# A nanobody against the helices of ribosomal protein S25e

S25e is a protein of the small (30S) ribosomal subunit, here from the archaeal class Thermoprotei. The sequence used may represent just one domain.

Target: MVRNKPGKKESSGASRVSIASQIDLTLELIKRFERDLKRGAFNILTPYTLAQAYNIRISVAKKLLREAANRKLLVLYSGGRTPIYIKA

The binder was a 126-residue nanobody, and both chains are numbered sequentially as shown, not by an antibody scheme.

Starting design: EVQLVESGGGLVQPGGSLRLSCAASGRTDGIIYMAWFRQAPGQEREFVAGILLFLNSPLYADSVRGRFTNSRDNSKNTLYLQMNSLRAEDTAVYYCAAYVLDDDSDDDDVKIYIYWGQGTLVTVSS

Co-folded model of the target and the binder:
Amino acid sequence: MVRNKPGKKESSGASRVSIASQIDLTLELIKRFERDLKRGAFNILTPYTLAQAYNIRISVAKKLLREAANRKLLVLYSGGRTPIYIKA
Amino acid sequence: EVQLVESGGGLVQPGGSLRLSCAASGRTDGIIYMAWFRQAPGQEREFVAGILLFLNSPLYADSVRGRFTNSRDNSKNTLYLQMNSLRAEDTAVYYCAAYVLDDDSDDDDVKIYIYWGQGTLVTVSS
């Protein structure tokens, strides 16, 4: 199992991580995802493969894929325990 | 273009409650983040609360945490701010903002544009 938990040990920033920083990081993640989708970087995606590609939690990857499908940027090809998305 | 219309502002006593609404219209399919900001006379506009739409993740400024609740409806086009336990220092014009990905870029440079509403006045006074 590949671990996708980038951690900050004893980070002085842990108590000072601002809301602005959290927003900026998430917006950058979404921008990267949109750009990669426009380039055709992914033919087939699952929460696991997206989580590995971006080094993010599987729960975040699931939300990205679900929202991208809601926006018709991806199409849910196969549902179930491991949803499979293909480019639209 | 995205248009934002705020409503729900008004005069309220300390300790009272108000619910602000922000209705988004136009090309709303690119919206990725919606937020409330406020500006009191003589002060800089400051962040109040936001929702990251891809994650459905609400975020709050420390000054309002526990008193304000940010949410959106299932259509994802209307942002709400429930304001409880209002204080005099909450008096401000409240603005809705929407952050929109630029889908029309001719290159691979993806940009975010910010659209603002007209604002709605909240006055907290005895």
């Amino acid at each position: 199992m590949v671990r996708n938990k980038p951690g900050k040990k004893e980070s002085s920033g842990a108590s000072r991580v601002s809301i602005a920083s959290q927003i900026d990081l998430t917006l950058e993640l979404i921008k990267r995802f949109e750009r990669d989708l426009k380039r055709g970087a992914f033919n087939i995606l699952t929460p696991y493969t997206l989580a590995q590609a971006y080094n993010i939690r599987i729960s975040v990857a699931k939300k990205l894929l679900r929202e991208a499908a809601n926006r018709k940027l991806l199409v849910l090809y196969s549902g179930g325990r491991t949803p499979i998305y293909i480019k639209a | 273009e995205v248009q934002l219309v705020e409503s729900g502002g008004g005069l309220v006593q300390p300790g009272g409650s108000l619910r602000l609404s922000c209705a988004a219209s136009g090309r709303t399919d690119g919206i990725i983040y919606m937020a409330w900001f406020r500006q009191a006379p003589g002060q800089e506009r400051e962040f109040v609360a936001g929702i990251l739409l891809f994650l459905n993740s609400p975020l709050y400024a420390d000054s309002v945490r526990g008193r304000f609740t940010n949410s959106r409806d299932n259509s994802k086009n209307t942002l709400y701010l429930q304001m409880n336990s209002l204080r005099a220092e909450d008096t401000a014009v409240y603005y809705c903002a929407a952050y929109v990905l630029d889908d029309d870029s001719d290159d691979d440079d993806v940009k975010i544009y910010i659209y603002w509403g007209q604002g709605t006045l909240v006055t907290v006074s005895s």

The site on the target was mostly helical. One stretch offered nonpolar Ile19, Ile23, Leu27 and Ile30, followed by charged Lys31, Glu34, Arg35, Lys38 and Arg39. Another supplied Lys63, Leu64, Glu67 and Arg71. The nanobody met them with its three binding loops, CDR1 to CDR3, and part of its framework.

All structures and changes in binding were predicted by computer, and none was checked by experiment. Each mutant was built from the best design so far, the incumbent, and compared with it.

## CDR1 and CDR2

The first mutant carried Gly30→Arg in CDR1, where the glycine had only grazed target Arg71. With this mutation, the predicted interaction was reinforced, and the mutant became the incumbent. The arginine formed a salt bridge with target Glu34, probably supplying a charge partner where glycine had no side chain to offer.

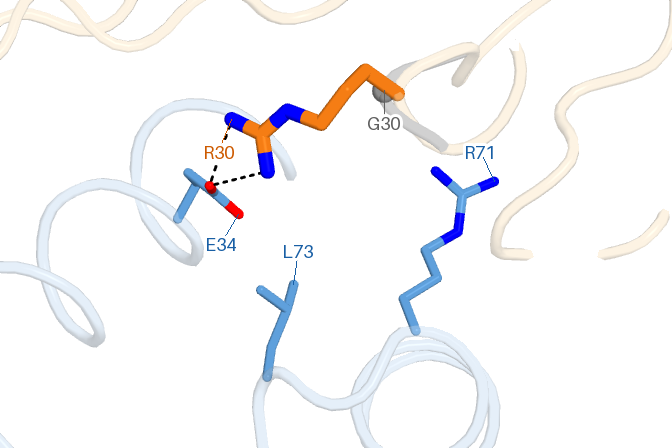
Gly30→Arg near Glu34, Arg71 and Leu73, with the old residue in gray, the new in orange and the target's residues in blue. The close-ups each come from a single predicted structure, whose polar contacts are dashed; the text goes by what most predictions agree on, which may be fewer bonds.

Next came Phe54→Tyr in CDR2, whose ring lay against target Ile30, Leu64, Glu67 and Arg71. The mutation improved predicted binding and was carried forward. Tyrosine kept those neighbors, added target Phe33 and Ala68, and hydrogen-bonded to Glu34. Elsewhere, the backbone of binder Asp109 gained a hydrogen bond to target Lys38. Tyrosine likely suited this partly nonpolar, partly charged pocket because it combines a flat ring with a polar tip.

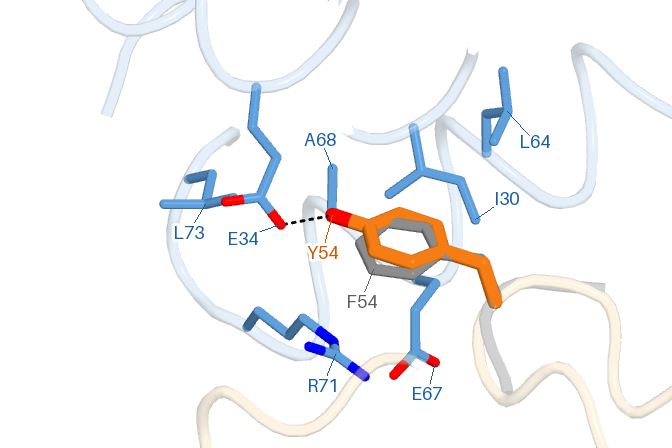
Phe54→Tyr among target Ile30, Glu34, Leu64, Glu67, Ala68 and Arg71.

Consider Asp29→Tyr, Tyr54→Val and Asp106→Gln together. Asp29 had brushed target Arg71, Tyr54 had filled the pocket, and Asp106 had no lasting contact. Modelled binding became far worse. Tyr29 and Gln106 engaged no more than their predecessors, while Val54 lost target Phe33, Glu34, Ala68 and Arg71. Binder Arg30 also sat near the like-charged Arg71. Losing the ring is a plausible cause, although the three mutations cannot be separated.

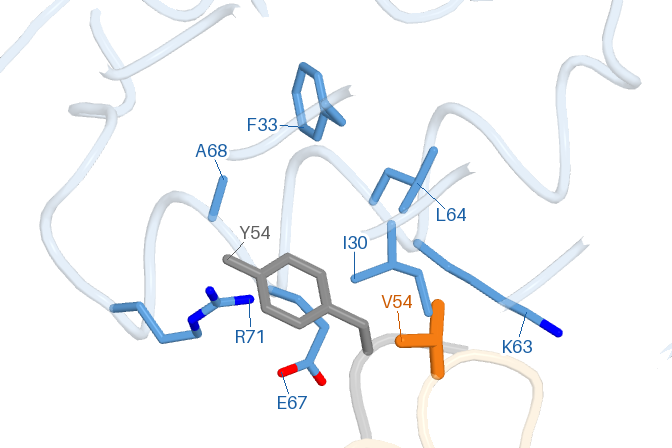
Tyr54→Val with target Ile30, Phe33, Leu64, Glu67 and Arg71.

Tyr54→Trp put a larger ring in place of the one bonded to target Glu34. The predicted outcome was a loss of affinity. Tryptophan retained most of the pocket and reached target Leu73, but the Glu34 bond disappeared, as did CDR3 contacts with target Lys38. Extra surface apparently could not make up for a well-placed hydroxyl.

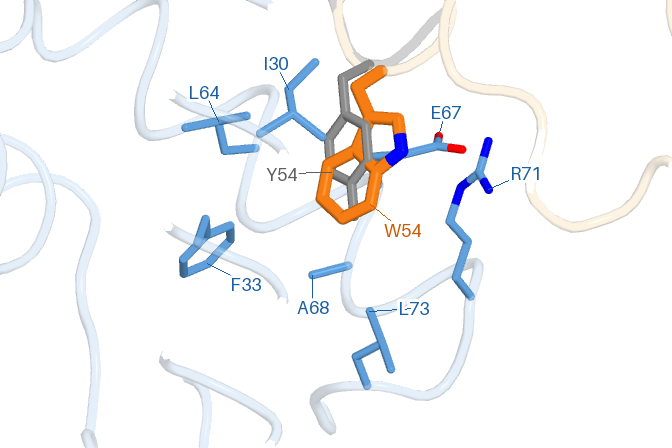
Tyr54→Trp with target Ile30, Phe33, Leu64, Arg71 and Leu73.

Leu52→Pro altered a CDR2 residue resting on target Thr26 and Leu27. Due to this mutation, the computed interaction was severely undermined. Proline kept only Thr26, and binder Leu55 slid from Thr26 to target Leu64. Despite a new hydrogen bond from binder Ser57 to target Lys63, proline's short reach and constrained backbone probably spoiled the loop's fit.

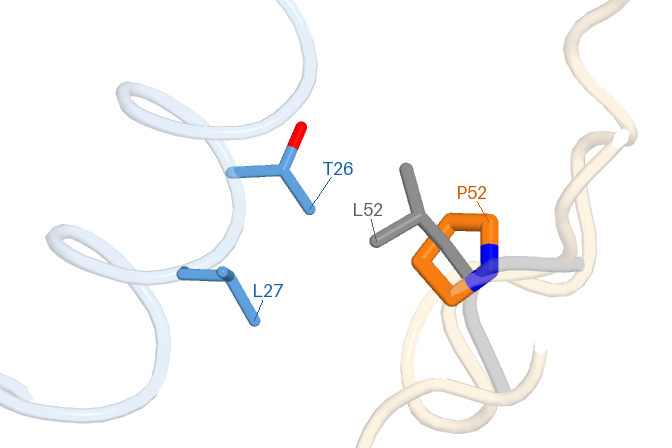
Leu52→Pro beside target Thr26 and Leu27.

## CDR3 along the charged stretch

Val110→Ile enlarged a side chain lying against target Lys31 and Arg35. It had essentially no effect on predicted binding, so the incumbent stayed. Isoleucine also reached target Glu34, but binder Asp109 lost its backbone bond to Lys38. The gain and loss may have cancelled.

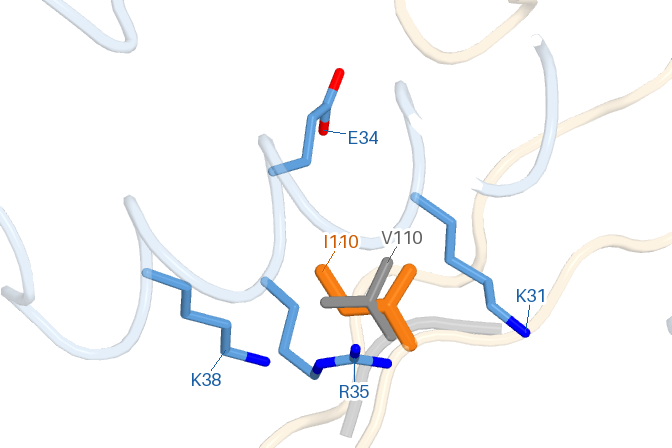
Val110→Ile with target Lys31, Glu34, Arg35 and Lys38.

Take Asp103→Glu, at a residue that touched target Lys38 and hydrogen-bonded to it through the backbone. Modelled binding stayed about the same. Glutamate remained against Lys38 without that bond, suggesting that either acid could serve beside the flexible lysine.

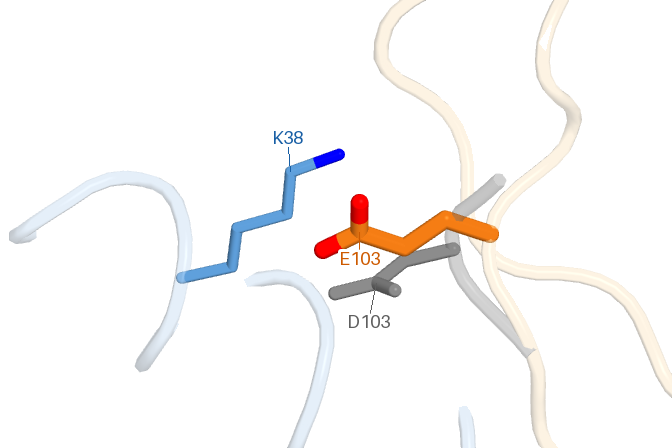
Asp103→Glu beside target Lys38.

## The CDR2 face and the CDR3 flank

One mutant combined Leu52→Asn, Leu53→Phe and Leu59→His. Leu52 had covered target Thr26 and Leu27, Leu53 had skimmed Glu67 and Arg71, and Leu59 had lain on Ile23. The prediction was a large loss of affinity, and the nanobody could not be placed reliably. Putting polar groups against a largely nonpolar patch may have been costly, but no individual mutation can be blamed.

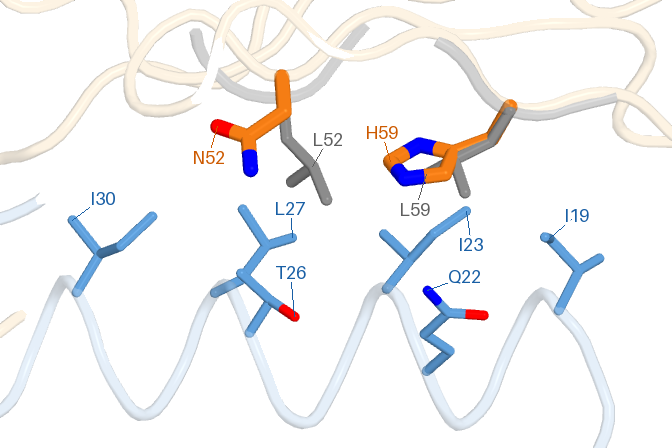
Leu52→Asn and Leu59→His laid onto the earlier design's pose, near target Ile19, Ile23, Thr26 and Leu27.

Tyr54→Gln exchanged the ring between target Ile30 and Leu64 for a flexible amide. With this mutation, the predicted interaction was badly undermined, and the binding geometry became uncertain. Glutamine can form hydrogen bonds, so the result suggests that polarity without the ring was insufficient.

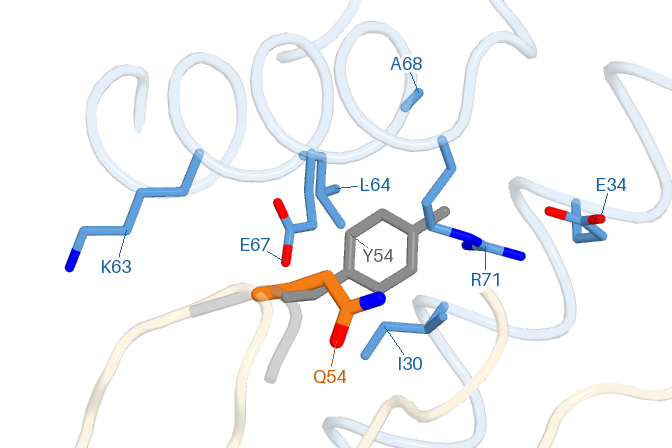
Tyr54→Gln with target Ile30, Glu34, Leu64, Glu67 and Arg71.

Asp108→Trp replaced a CDR3 acid touching target Arg39. It left computed binding about where it was. Tryptophan also leaned on Arg39, as aromatic rings often do with arginine. That such different side chains fared alike suggests an undemanding position.

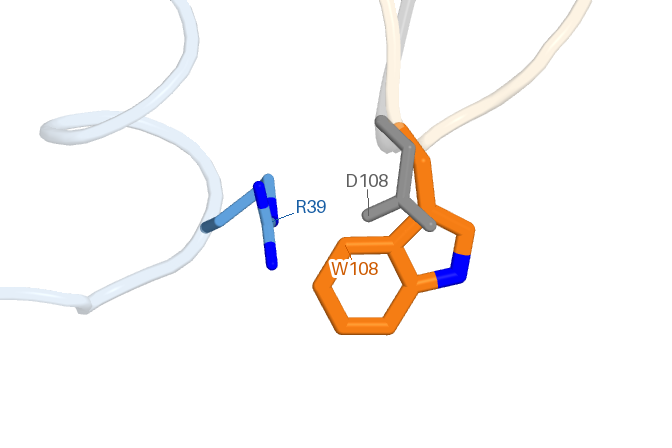
Asp108→Trp beside target Arg39.

Consider Tyr54→Asn, Leu101→Ile and Asp109→Thr in combination. Tyr54 had occupied its pocket, Leu101 had nestled against target Ile30, Lys31 and Glu34, and Asp109 had made the backbone bond to Lys38. Predicted binding worsened greatly, with no dependable docking arrangement. This fitted the other losses of the ring at 54, though either CDR3 mutation could have contributed.

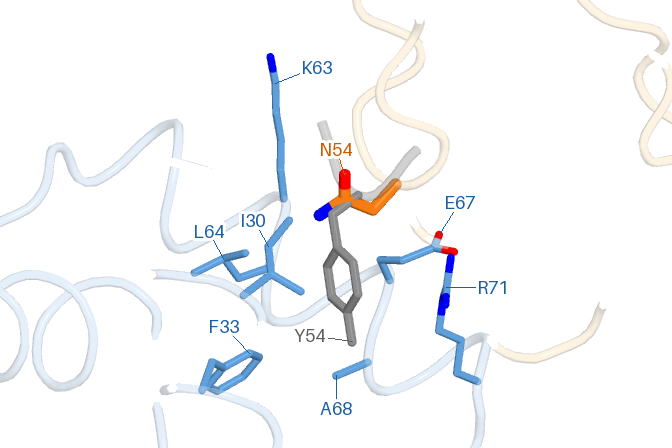
Tyr54→Asn laid onto the earlier design's pose, among target Ile30, Phe33, Leu64, Glu67 and Arg71.

Tyr54→Arg introduced a positive charge where tyrosine had touched target Glu34, Glu67 and Arg71. The predicted outcome was a steep loss of affinity, leaving no trustworthy picture of the complex. Despite the nearby acids, arginine probably fitted the nonpolar walls poorly, and Arg71 may have repelled it.

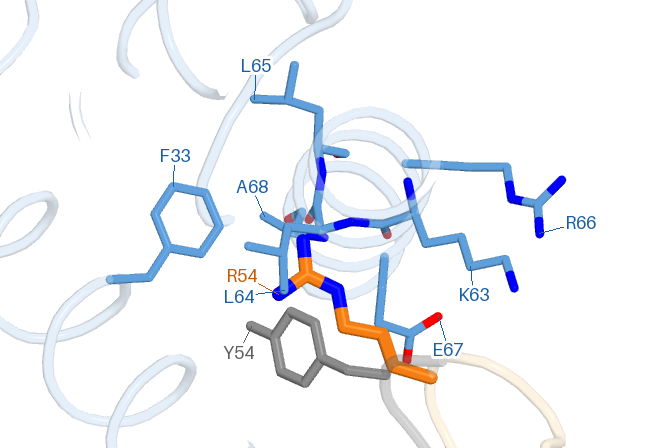
Tyr54→Arg laid onto the earlier design's pose, near target Phe33, Lys63, Leu64 and Glu67.

Leu101→Tyr changed the CDR3 side chain set against target Ile30, Lys31 and Glu34. Due to this mutation, the modelled interaction was greatly undermined, and the nanobody's position was unresolved. Crowding is one possible reason, since binder Arg30 and Tyr54 already converged on Glu34, but there were no reliable contacts to confirm it.

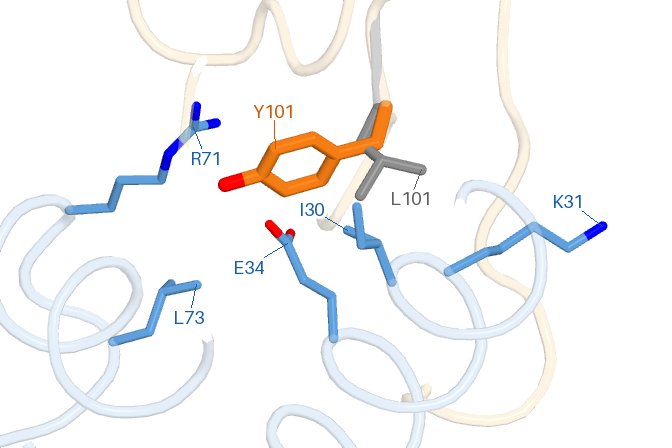
Leu101→Tyr laid onto the earlier design's pose, near target Ile30, Lys31, Glu34 and Arg71.

Ile112→Asp put an acid where isoleucine had covered target Leu27 and Lys31. It weakened predicted binding. The nanobody shifted, and the aspartate formed salt bridges with target Lys9 and Lys31, but left Leu27 and approached the like-charged Glu28. Binder Leu55 and Val110 also lost contacts. The salt bridges apparently did not repay the lost packing and the repulsion.

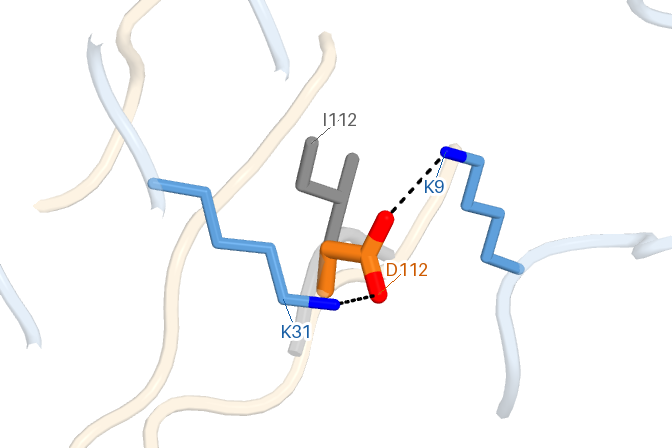
Ile112→Asp with target Lys9 and Lys31, the old binder laid onto the new pose.

Another mutant joined Tyr54→Leu, Leu55→Val and Asp103→Lys. Beside the Tyr54 pocket, Leu55 had touched target Thr26 and Lys63, while Asp103 had met Lys38. The trio made modelled binding far worse and gave no convincing placement. Ring loss, a shorter side chain at 55 and a positive charge facing Lys38 were all possible causes.

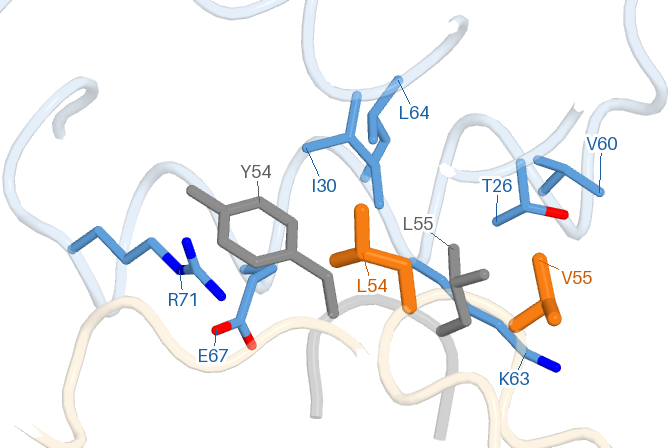
Tyr54→Leu and Leu55→Val with target Thr26, Ile30, Lys63, Leu64 and Glu67.

## Around the rim of the site

Asp29→Glu lengthened a CDR1 acid that had only slight contact with target Arg71. The prediction was no real change in affinity. Glu29 hydrogen-bonded to Arg71 through its backbone, which may explain why side-chain length mattered little.

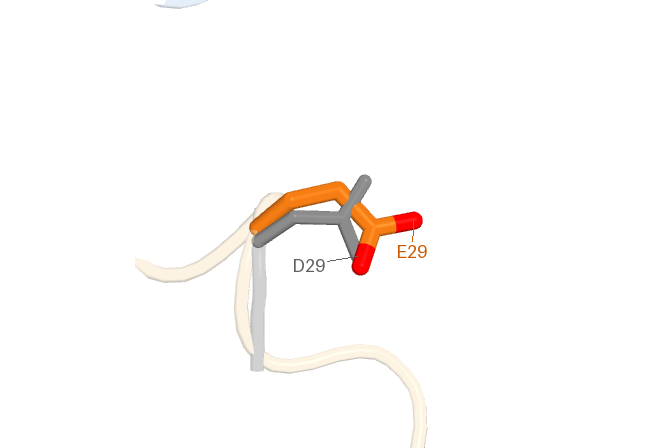
Asp29→Glu, with no target residue close enough to be drawn.

Ile31→Met, Ser57→Leu and Val110→Ile arrived together. Ile31 had made a backbone hydrogen bond to target Arg71, Ser57 had no persistent partner, and Val110 had lain against Lys31 and Arg35. With these mutations, the predicted interaction was reinforced, and the mutant became the incumbent.

Met31 preserved the Arg71 bond, and Leu57 lightly touched target Gln22. Ile110 added contact with Glu34 and a backbone bond to Arg35, while binder Asp109 lost its bond to Lys38. Since Val110→Ile alone had been neutral, the gain presumably involved the other mutations or their combination, and the contacts do not settle which.

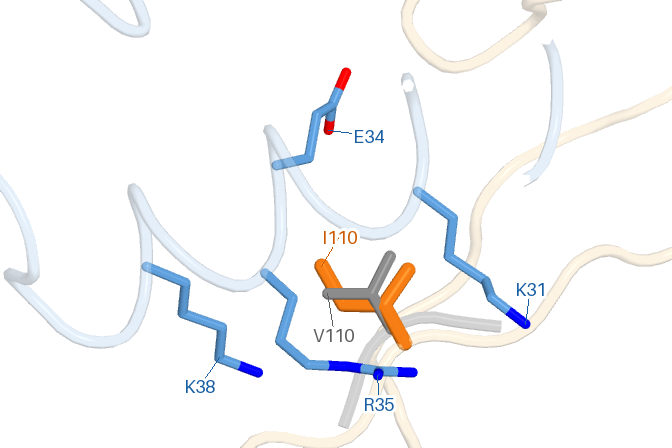
Val110→Ile, one of three mutations in this mutant, with target Lys31, Glu34, Arg35 and Lys38.

Asp109→Ile replaced an acid that now formed a salt bridge with target Arg35. It had no appreciable effect on computed binding and was not kept. Isoleucine found no stable partner, and binder Asp103 lost its packing against Lys38. The salt bridge may have been worth little because water competes well for exposed charges.

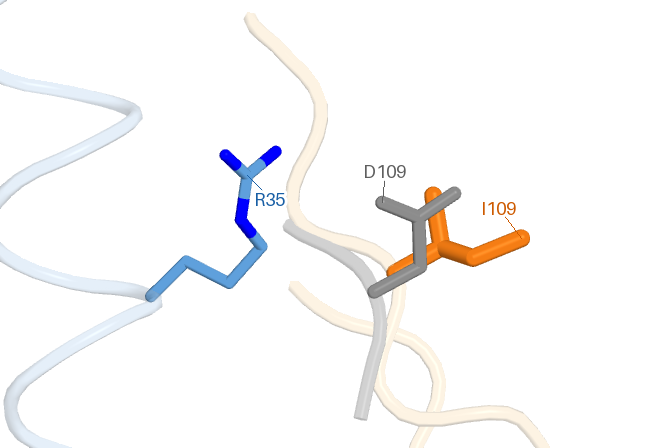
Asp109→Ile near target Arg35.

## What this target wants

The best design carried Gly30→Arg, Ile31→Met, Phe54→Tyr, Ser57→Leu and Val110→Ile. It was predicted to bind far better than the starting nanobody, with a confidently modelled interface.

Final design: EVQLVESGGGLVQPGGSLRLSCAASGRTDRMIYMAWFRQAPGQEREFVAGILLYLNLPLYADSVRGRFTNSRDNSKNTLYLQMNSLRAEDTAVYYCAAYVLDDDSDDDDIKIYIYWGQGTLVTVSS

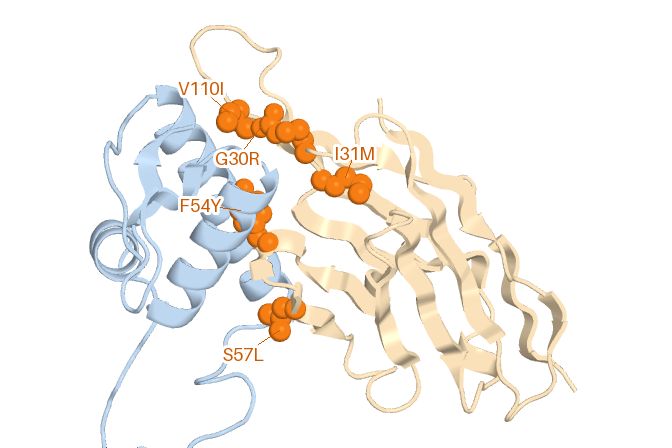
The final complex, with the target in pale blue, the binder in pale orange and the side chains that differ from the start as orange spheres.

The predictions favored tyrosine at binder position 54, with its ring among target Ile30, Phe33 and Leu64 and a hydrogen bond to Glu34. Phenylalanine and tryptophan fared less well, and every mutant with a nonaromatic residue there fared far worse, though several carried other mutations. Arginine at binder position 30 was favored as a further partner for Glu34.

Around that center, the models favored nonpolar side chains: binder Leu52 and Ile112 over target Leu27, and Leu101 against Lys31 and Glu34. Binder Ile32, Tyr33, Phe47, Leu55, Leu59 and Tyr99 completed the packing, but were never varied alone. Met31, Leu57 and Ile110 earned their places only as a group. Binder positions 29, 103, 108 and 109 tolerated the single substitutions tried, so they appear to offer some freedom.

The predictions argued against removing the ring at 54, placing proline at 52 or tyrosine at 101, and trading nonpolar contact at 112 for an acid, even one that makes new salt bridges.